# Fitting a minibinder to bleomycin resistance protein

The site on this bleomycin resistance protein from Bacteroidota posed a problem of mixed chemistry. Aromatic rings and prolines, carried on loops, lay among charged side chains and backbone polar groups. A binder had to cover the nonpolar surfaces while leaving the polar groups either a partner or access to water.

Target sequence: MKIEKTIPLLRIFDVNKAREFYIDWLGFQEDWVHQFEENTPYYIQISRGELTFHLTEHYGDCTPGGKVFIDCSDLESFFNELQTRPYKYYRPSIEEAFWAASIMSLTDPFGNRLLFNEYKKA

Starting minibinder, 69 residues: GIIAVIENGTGLRFQVDWDDDEGMFYLYIIDEYDNELSEVPLFNYDLEEALKLMRDYAAYYKQLYDALQ

The two are predicted to dock like this:
């Protein structure tokens, strides 16, 4: 068996709120959208670079309030990018973790959490 | 302050608060021991949207609770 890619599923409750957070603010692209019929739950793939999520309104796919730990580089650049775009009163910060990393923790509009982690170089 | 609360027989309380200082809503999920299980900042929500999210959250946990009985 060879792992090609891992895609976390995140529970959402409103496509427009998800798009505001993930697309308009965090700069993900919307790769595709699926819906069985009009007015039925949405299922959406979003991505930015190597990071891919599935956002789901379907009841049985996953529980809301999951957390994804994301190893990354150039975290300060991403943080500065987010400051150039408005997302109301959300004011993220970069913090120093005891495991020798800089981190930025974000909570989406539904309680799902993203922890962006950049390990420090020696 | 507290705007609305749902208790739907699951042992959970779902609560929408308004934060005067930040001018925004929060959704809390609180267990029967008053532990705050979740705090969701509701950026870009108006009142009707916040209440809908609270209802949807409560409905999800009710469905899960019923499935486990």
């Amino acid at each position: 068996m060879k792992i090609e890619k891992t895609i976390p599923l995140l529970r959402i409750f409103d496509v427009n709120k998800a798009r505001e957070f993930y697309i308009d603010w965090l700069g993900f692209q919307e790769d595709w959208v699926h819906q069985f019929e009009e007015n039925t739950p949405y299922y959406i793939q979003i991505s930015r670079g190597e990071l891919t999520f599935h956002l789901t309104e379907h009841y049985g796919d996953c529980t809301p309030g999951g957390k994804v730990f994301i190893d990354c580089s150039d975290l300060e650049s991403f943080f500065n990018e987010l400051q150039t775009r408005p997302y109301k009163y959300y004011r993220p910060s970069i913090e120093e973790a005891f495991w020798a990393a800089s981190i930025m923790s974000l909570t989406d509009p539904f309680g799902n959490r993203l922890l962006f982690n950049e390990y420090k170089k020696a | 302050g507290i705007i609305a609360v749902i208790e739907n027989g699951t042992g959970l309380r779902f609560q929408v608060d308004w934060d005067d200082d930040e001018g925004m809503f929060y959704l809390y999920i609180i267990d029967e021991y008053d532990n705050e299980l979740s705090e969701v900042p509701l950026f870009n929500y108006d009142l009707e949207e916040a209440l809908k999210l609270m209802r949807d959250y409560a409905a999800y946990y009710k469905q899960l609770y019923d499935a486990l009985q």

All structures and outcomes here were computed, and none was checked by experiment.

In the starting model, the binder's fourth strand lay against target T107, F110 and G111. The following loop reached target K17, P109 and the stretch from Y87 to Y90, and the binder's helix ran past target K17, F13, P64 and Y59. Each mutant was built on and compared with the incumbent, the best design up to that point. Residues belong to the binder unless marked as the target's.

## The helix

L53A came out far behind in the prediction. The leucine had rested against target F13, whereas alanine made no lasting contact. Y60 and Y61 gained packing farther along the helix, but F43 lost target Y89 and Y45 stopped packing against target P109. Removing nonpolar bulk here probably disturbed the seating of the loop as well.

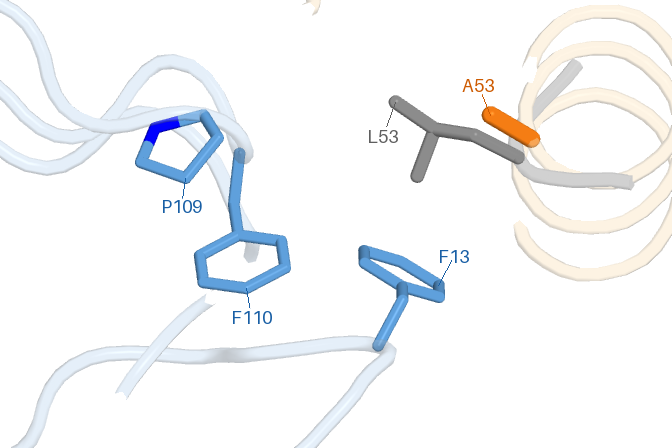
L53A near target F13, P109 and F110, with the old side chain in gray, the new one in orange and target residues in blue. Each close-up shows one of several predicted models, with close polar atoms joined by dashes; some don't hold up in repeat predictions, and the text doesn't count them.

Y60Q finished level with the incumbent and was not kept. Tyrosine had packed against target Y59, T63 and P64. Glutamine still lay against target Y59 and formed hydrogen bonds to target R11 and the backbone of target Y59 and C62, while N44 lost its packing with target K88. Polar bonds apparently compensated for the missing ring.

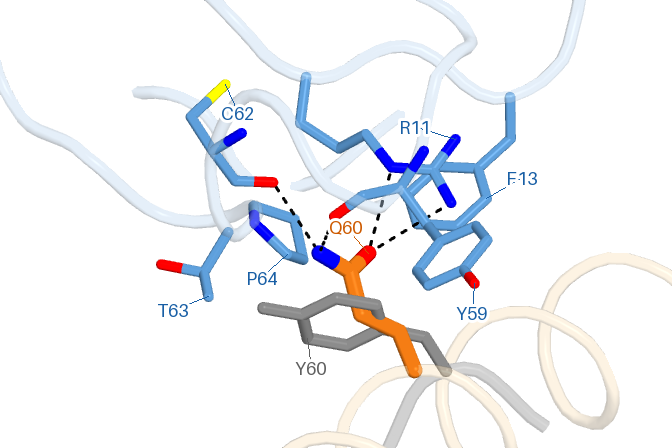
Y60Q with target R11, F13, Y59, C62, T63 and P64.

The calculation was indifferent to Y57H, so tyrosine stayed. Histidine reproduced both the packing against target F13 and P64 and the hydrogen bond to the backbone of target F110, and Y61 picked up target P64. A smaller aromatic ring seemed able to do the same job.

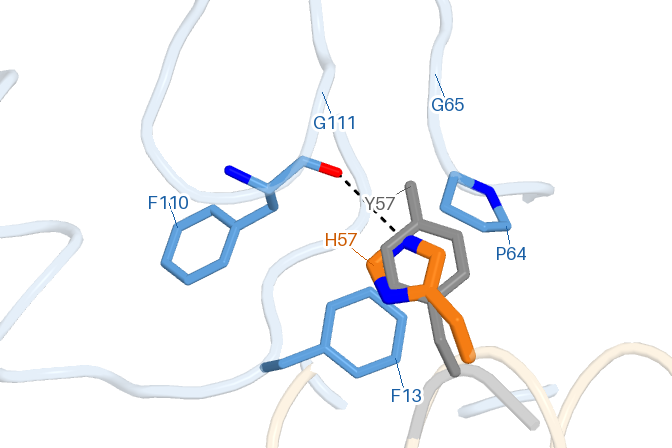
Y57H with target F13, P64, G65, F110 and G111.

L47E came out ahead in the prediction and became the incumbent. Neither side chain held a steady contact with the target, so the contacts did not explain the gain. Glutamate near the start of a helix can suit the helix dipole, which might have helped the binder's own fold.

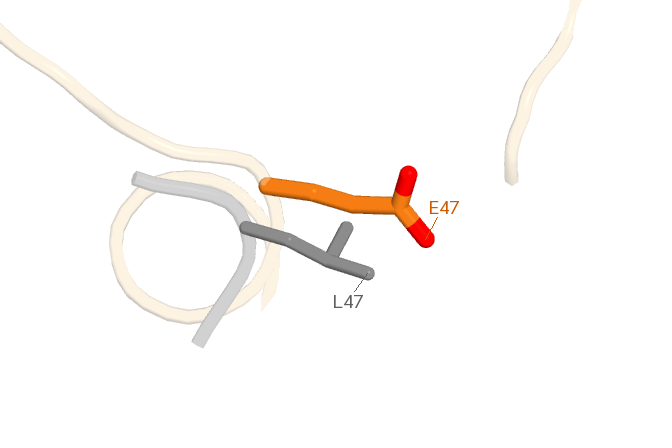
L47E, with no target residue close enough to draw.

## The strands, the loop and the adjoining helix face

The loop change L42W was disfavored by the calculation. Leucine had only grazed target P109, and tryptophan packed against it, but the binder shifted. Y45, L53 and Y57 found new contacts, while V40 lost target F110 and F43 lost target Y87 and Y89. Making room for the large indole appeared to cost more than it returned.

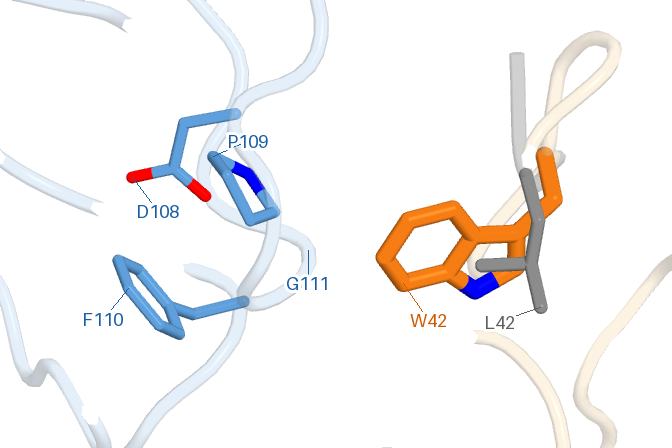
L42W with target D108, P109, F110 and G111, the old binder superimposed on the new pose.

M24I+Y57F was predicted to bind more tightly, and both changes were carried forward. In the third strand, isoleucine reached target Y89, where methionine had made no stable contact. On the helix, phenylalanine kept target F13 and P64 but gave up the hydrogen bond to target F110, and Y60 gained target F13. That bond was evidently dispensable in this setting, though neither change could be credited alone.

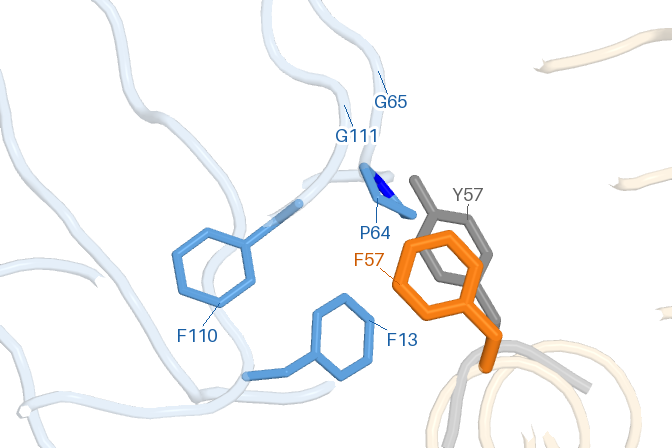
Y57F with target F13, P64, G65, F110 and G111.

P41H+L53T fell far behind in the prediction. P41 in the fourth strand had lain against target T107 and L53 against target F13, but the mutant could not be placed reliably. A short, polar threonine plausibly covered target F13 poorly, in line with the alanine result, although losing the proline may also have mattered.

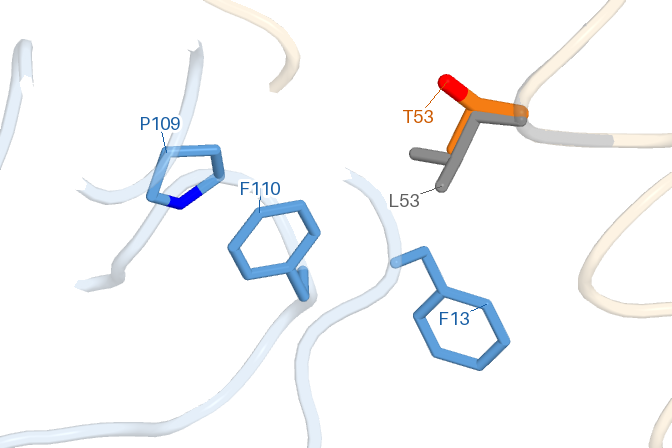
L53T laid onto the earlier design's pose, with target F13, P109 and F110.

The calculation strongly disfavored Y45W. Tryptophan retained this loop position's packing against target K17 and P109 and added target F110, while V40 gained target P109. However, the hydrogen bond to the backbone of target P109 disappeared. Extra nonpolar contact seemed a poor substitute for tyrosine's particular shape and hydroxyl.

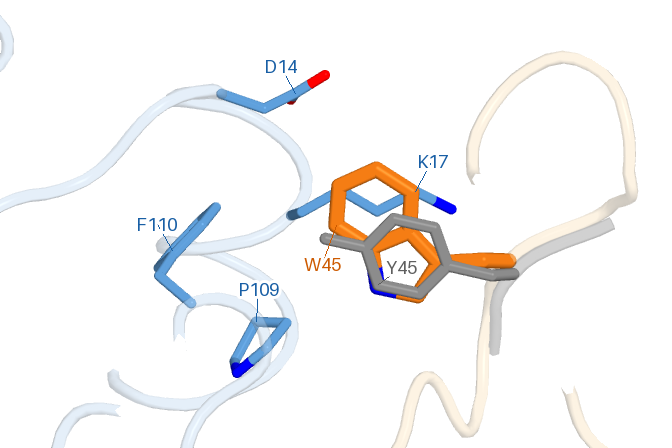
Y45W with target D14, K17, P109 and F110.

Y60T was predicted to bind much more weakly. Tyrosine had spanned target F13, Y59, T63 and P64, of which threonine reached only the proline. In the loop, F43 lost target Y87, and N44 traded packing against target K88 for target Y89. Since glutamine had been tolerated earlier, the likely fault was threonine's short reach, perhaps with its poor fit to a helix.

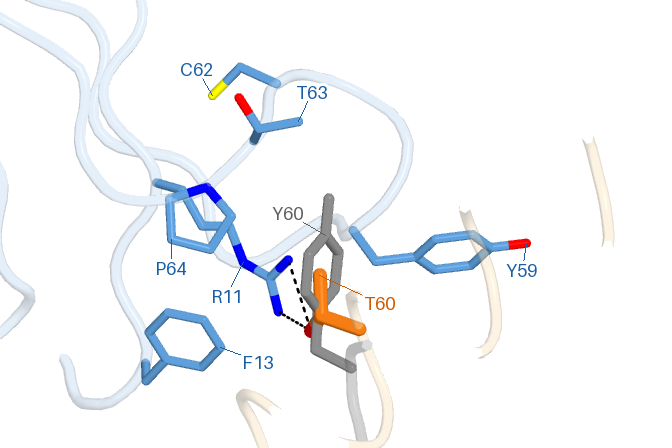
Y60T with target R11, F13, Y59, C62, T63 and P64.

With P41T+N44E, the design came out far behind in the prediction. P41 had touched target T107, while N44 had packed against target Y87 and K88 and made hydrogen bonds with target K17 and K88, each involving backbone. No dependable arrangement emerged for the mutant. Both the rigid proline and the compact amide may have shaped this stretch, and their effects could not be separated.

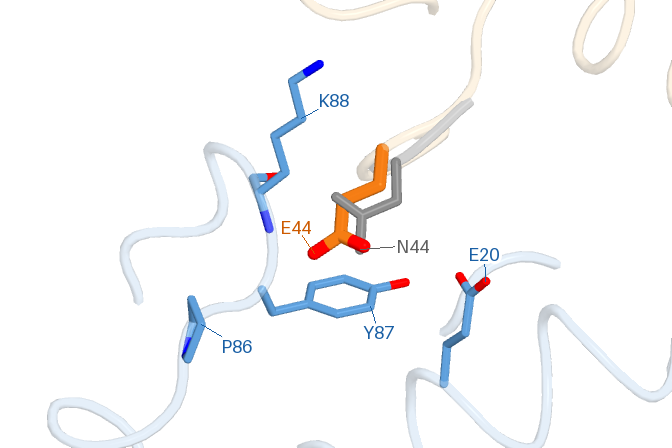
N44E laid onto the earlier design's pose, with target E20, P86, Y87 and K88.

E49R+F57L, both on the helix, was heavily disfavored by the calculation, which left the binding mode uncertain. E49 had formed a salt bridge with target K17, and arginine would put like charges together. Leucine also removed the flat ring facing target F13 and P64. Either change could have been responsible.

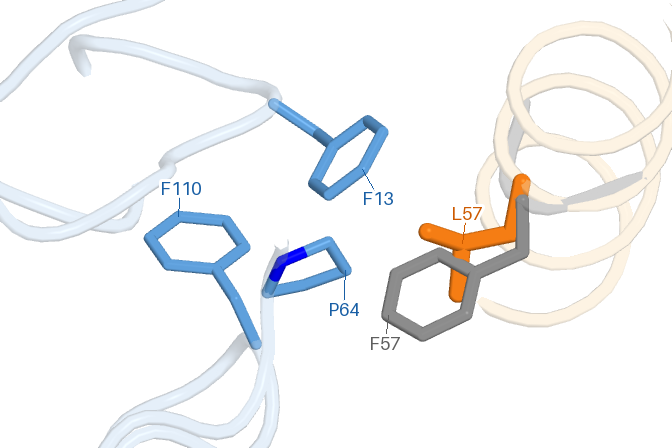
F57L laid onto the earlier design's pose, with target F13, P64 and F110.

Much weaker binding was predicted for Y45M, and no convincing complex formed in the model. Flexible methionine offered neither a ring to lay against target K17 and P109 nor a hydroxyl for the latter's backbone. Together with the tryptophan result, this suggested that hydrophobicity alone was insufficient here.

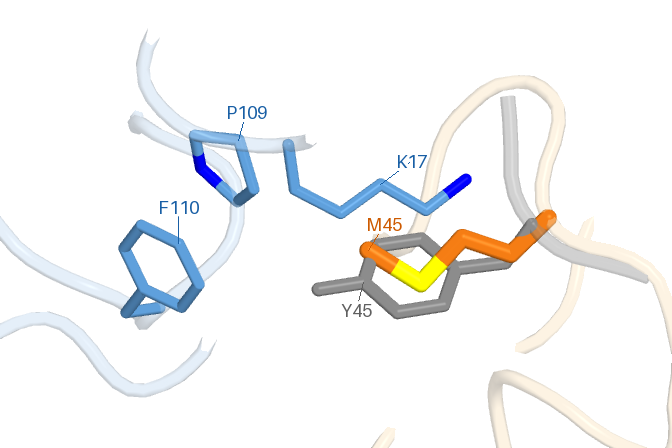
Y45M laid onto the earlier design's pose, with target K17, P109 and F110.

F57N ended far behind the incumbent in the prediction. A small amide replaced the ring that had covered target F13 and P64, and the binder's placement became unreliable. Tyrosine, histidine and phenylalanine had all served, which pointed to a preference for an aromatic face.

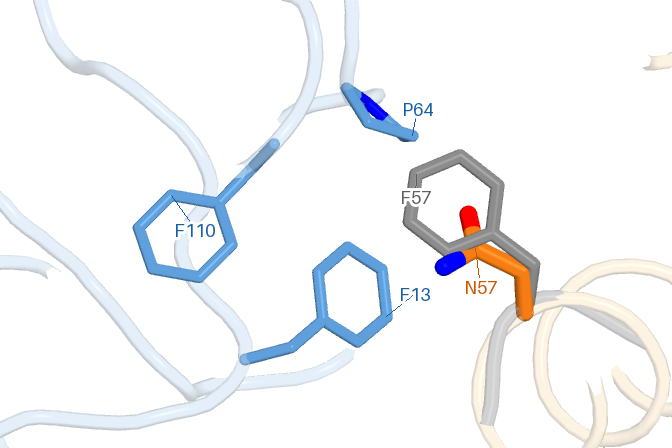
F57N laid onto the earlier design's pose, with target F13, P64 and F110.

## Around and along the helix face

The loop change E22D left the prediction essentially unchanged and was not adopted. Glutamate had merely brushed target Y89, and the shorter aspartate kept the charge without any steady contact. There was probably little to lose.

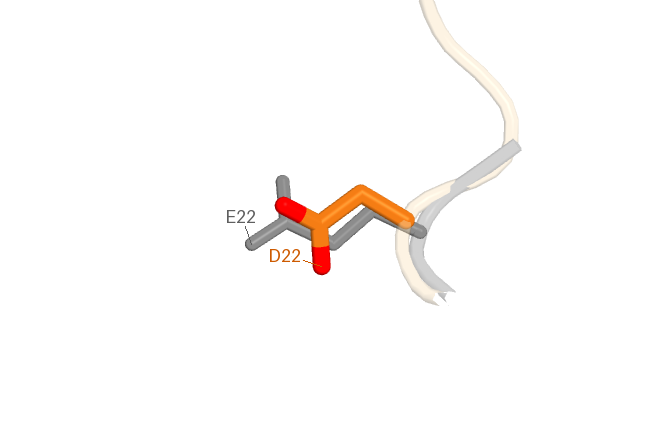
E22D, with no target residue close enough to draw.

A67D was favored by the calculation and joined the incumbent. Near the end of the helix, alanine had scarcely reached target Y59, whereas aspartate formed a hydrogen bond with it. A carboxylate is a good acceptor for a tyrosine hydroxyl, and at this edge it could probably remain partly hydrated.

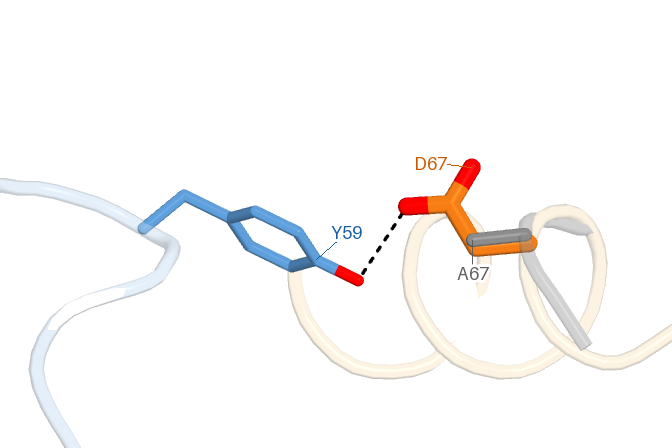
A67D with target Y59.

For L53E, the model predicted far weaker binding and gave no trustworthy placement. The change put a charge where leucine had covered target F13, and burying a carboxylate there would probably be costly. Alanine, threonine and glutamate were all consistent with a need for nonpolar bulk at this position.

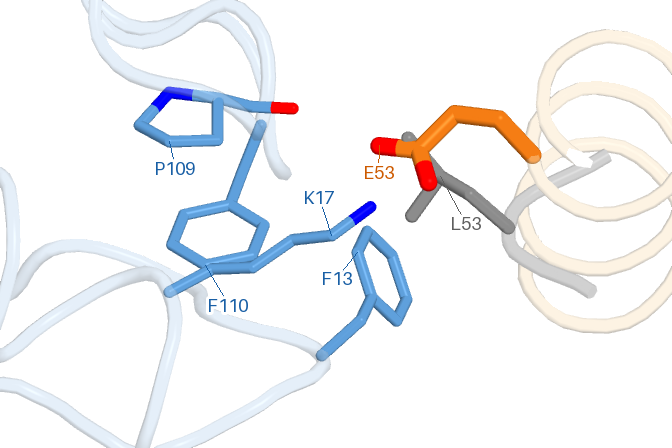
L53E with target F13, K17, P109 and F110.

I29V, in the third strand, roughly tied with the incumbent in the calculation and was set aside. Neither residue engaged the target steadily, and valine presumably preserved the branched shape that suits a strand.

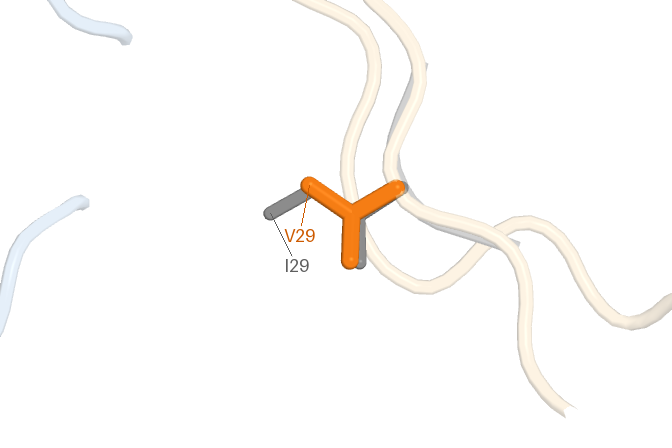
I29V, with no target residue close enough to draw.

## The interface as a whole

The best design carried M24I+L47E+Y57F+A67D. It came out far ahead of the start in the prediction, with a confidently modelled interface.

Final sequence: GIIAVIENGTGLRFQVDWDDDEGIFYLYIIDEYDNELSEVPLFNYDEEEALKLMRDFAAYYKQLYDDLQ

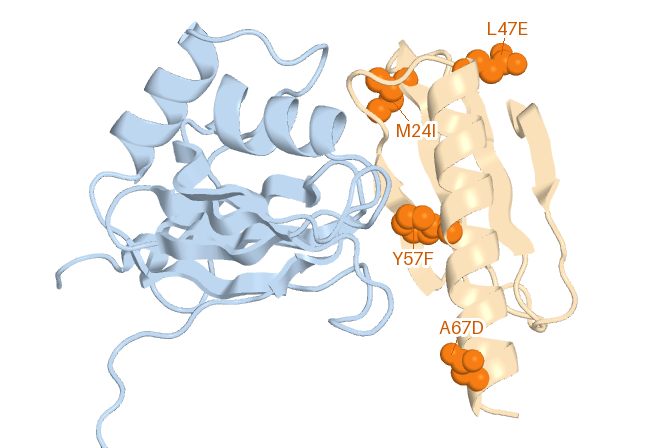
The whole final complex, with the target in pale blue, the binder in pale orange and side chains that differ from the start as orange spheres.

The predictions favored a helix that covered target F13 with a sizeable nonpolar residue at 53 and an aromatic ring at 57. Position 60 needed enough reach to meet target Y59, as tyrosine or glutamine provided. In the loop, tyrosine was preferred at 45, where it combined packing with a hydrogen bond to the backbone of target P109. At the edges, the calculation favored aspartate at 67 for target Y59, glutamate at the noncontacting position 47, and isoleucine at 24 beside target Y89, the last tested only together with Y57F.

The best model also retained V40 and P41 against the target, F43 among its tyrosines, the hydrogen bonds of N44, and E49 opposite target K17, though none of these was varied alone. The predictions argued against a small or charged residue at 53, a short polar one at 57 or 60, tryptophan or methionine at 45, and bulk at 42 that moved the binder from its seat.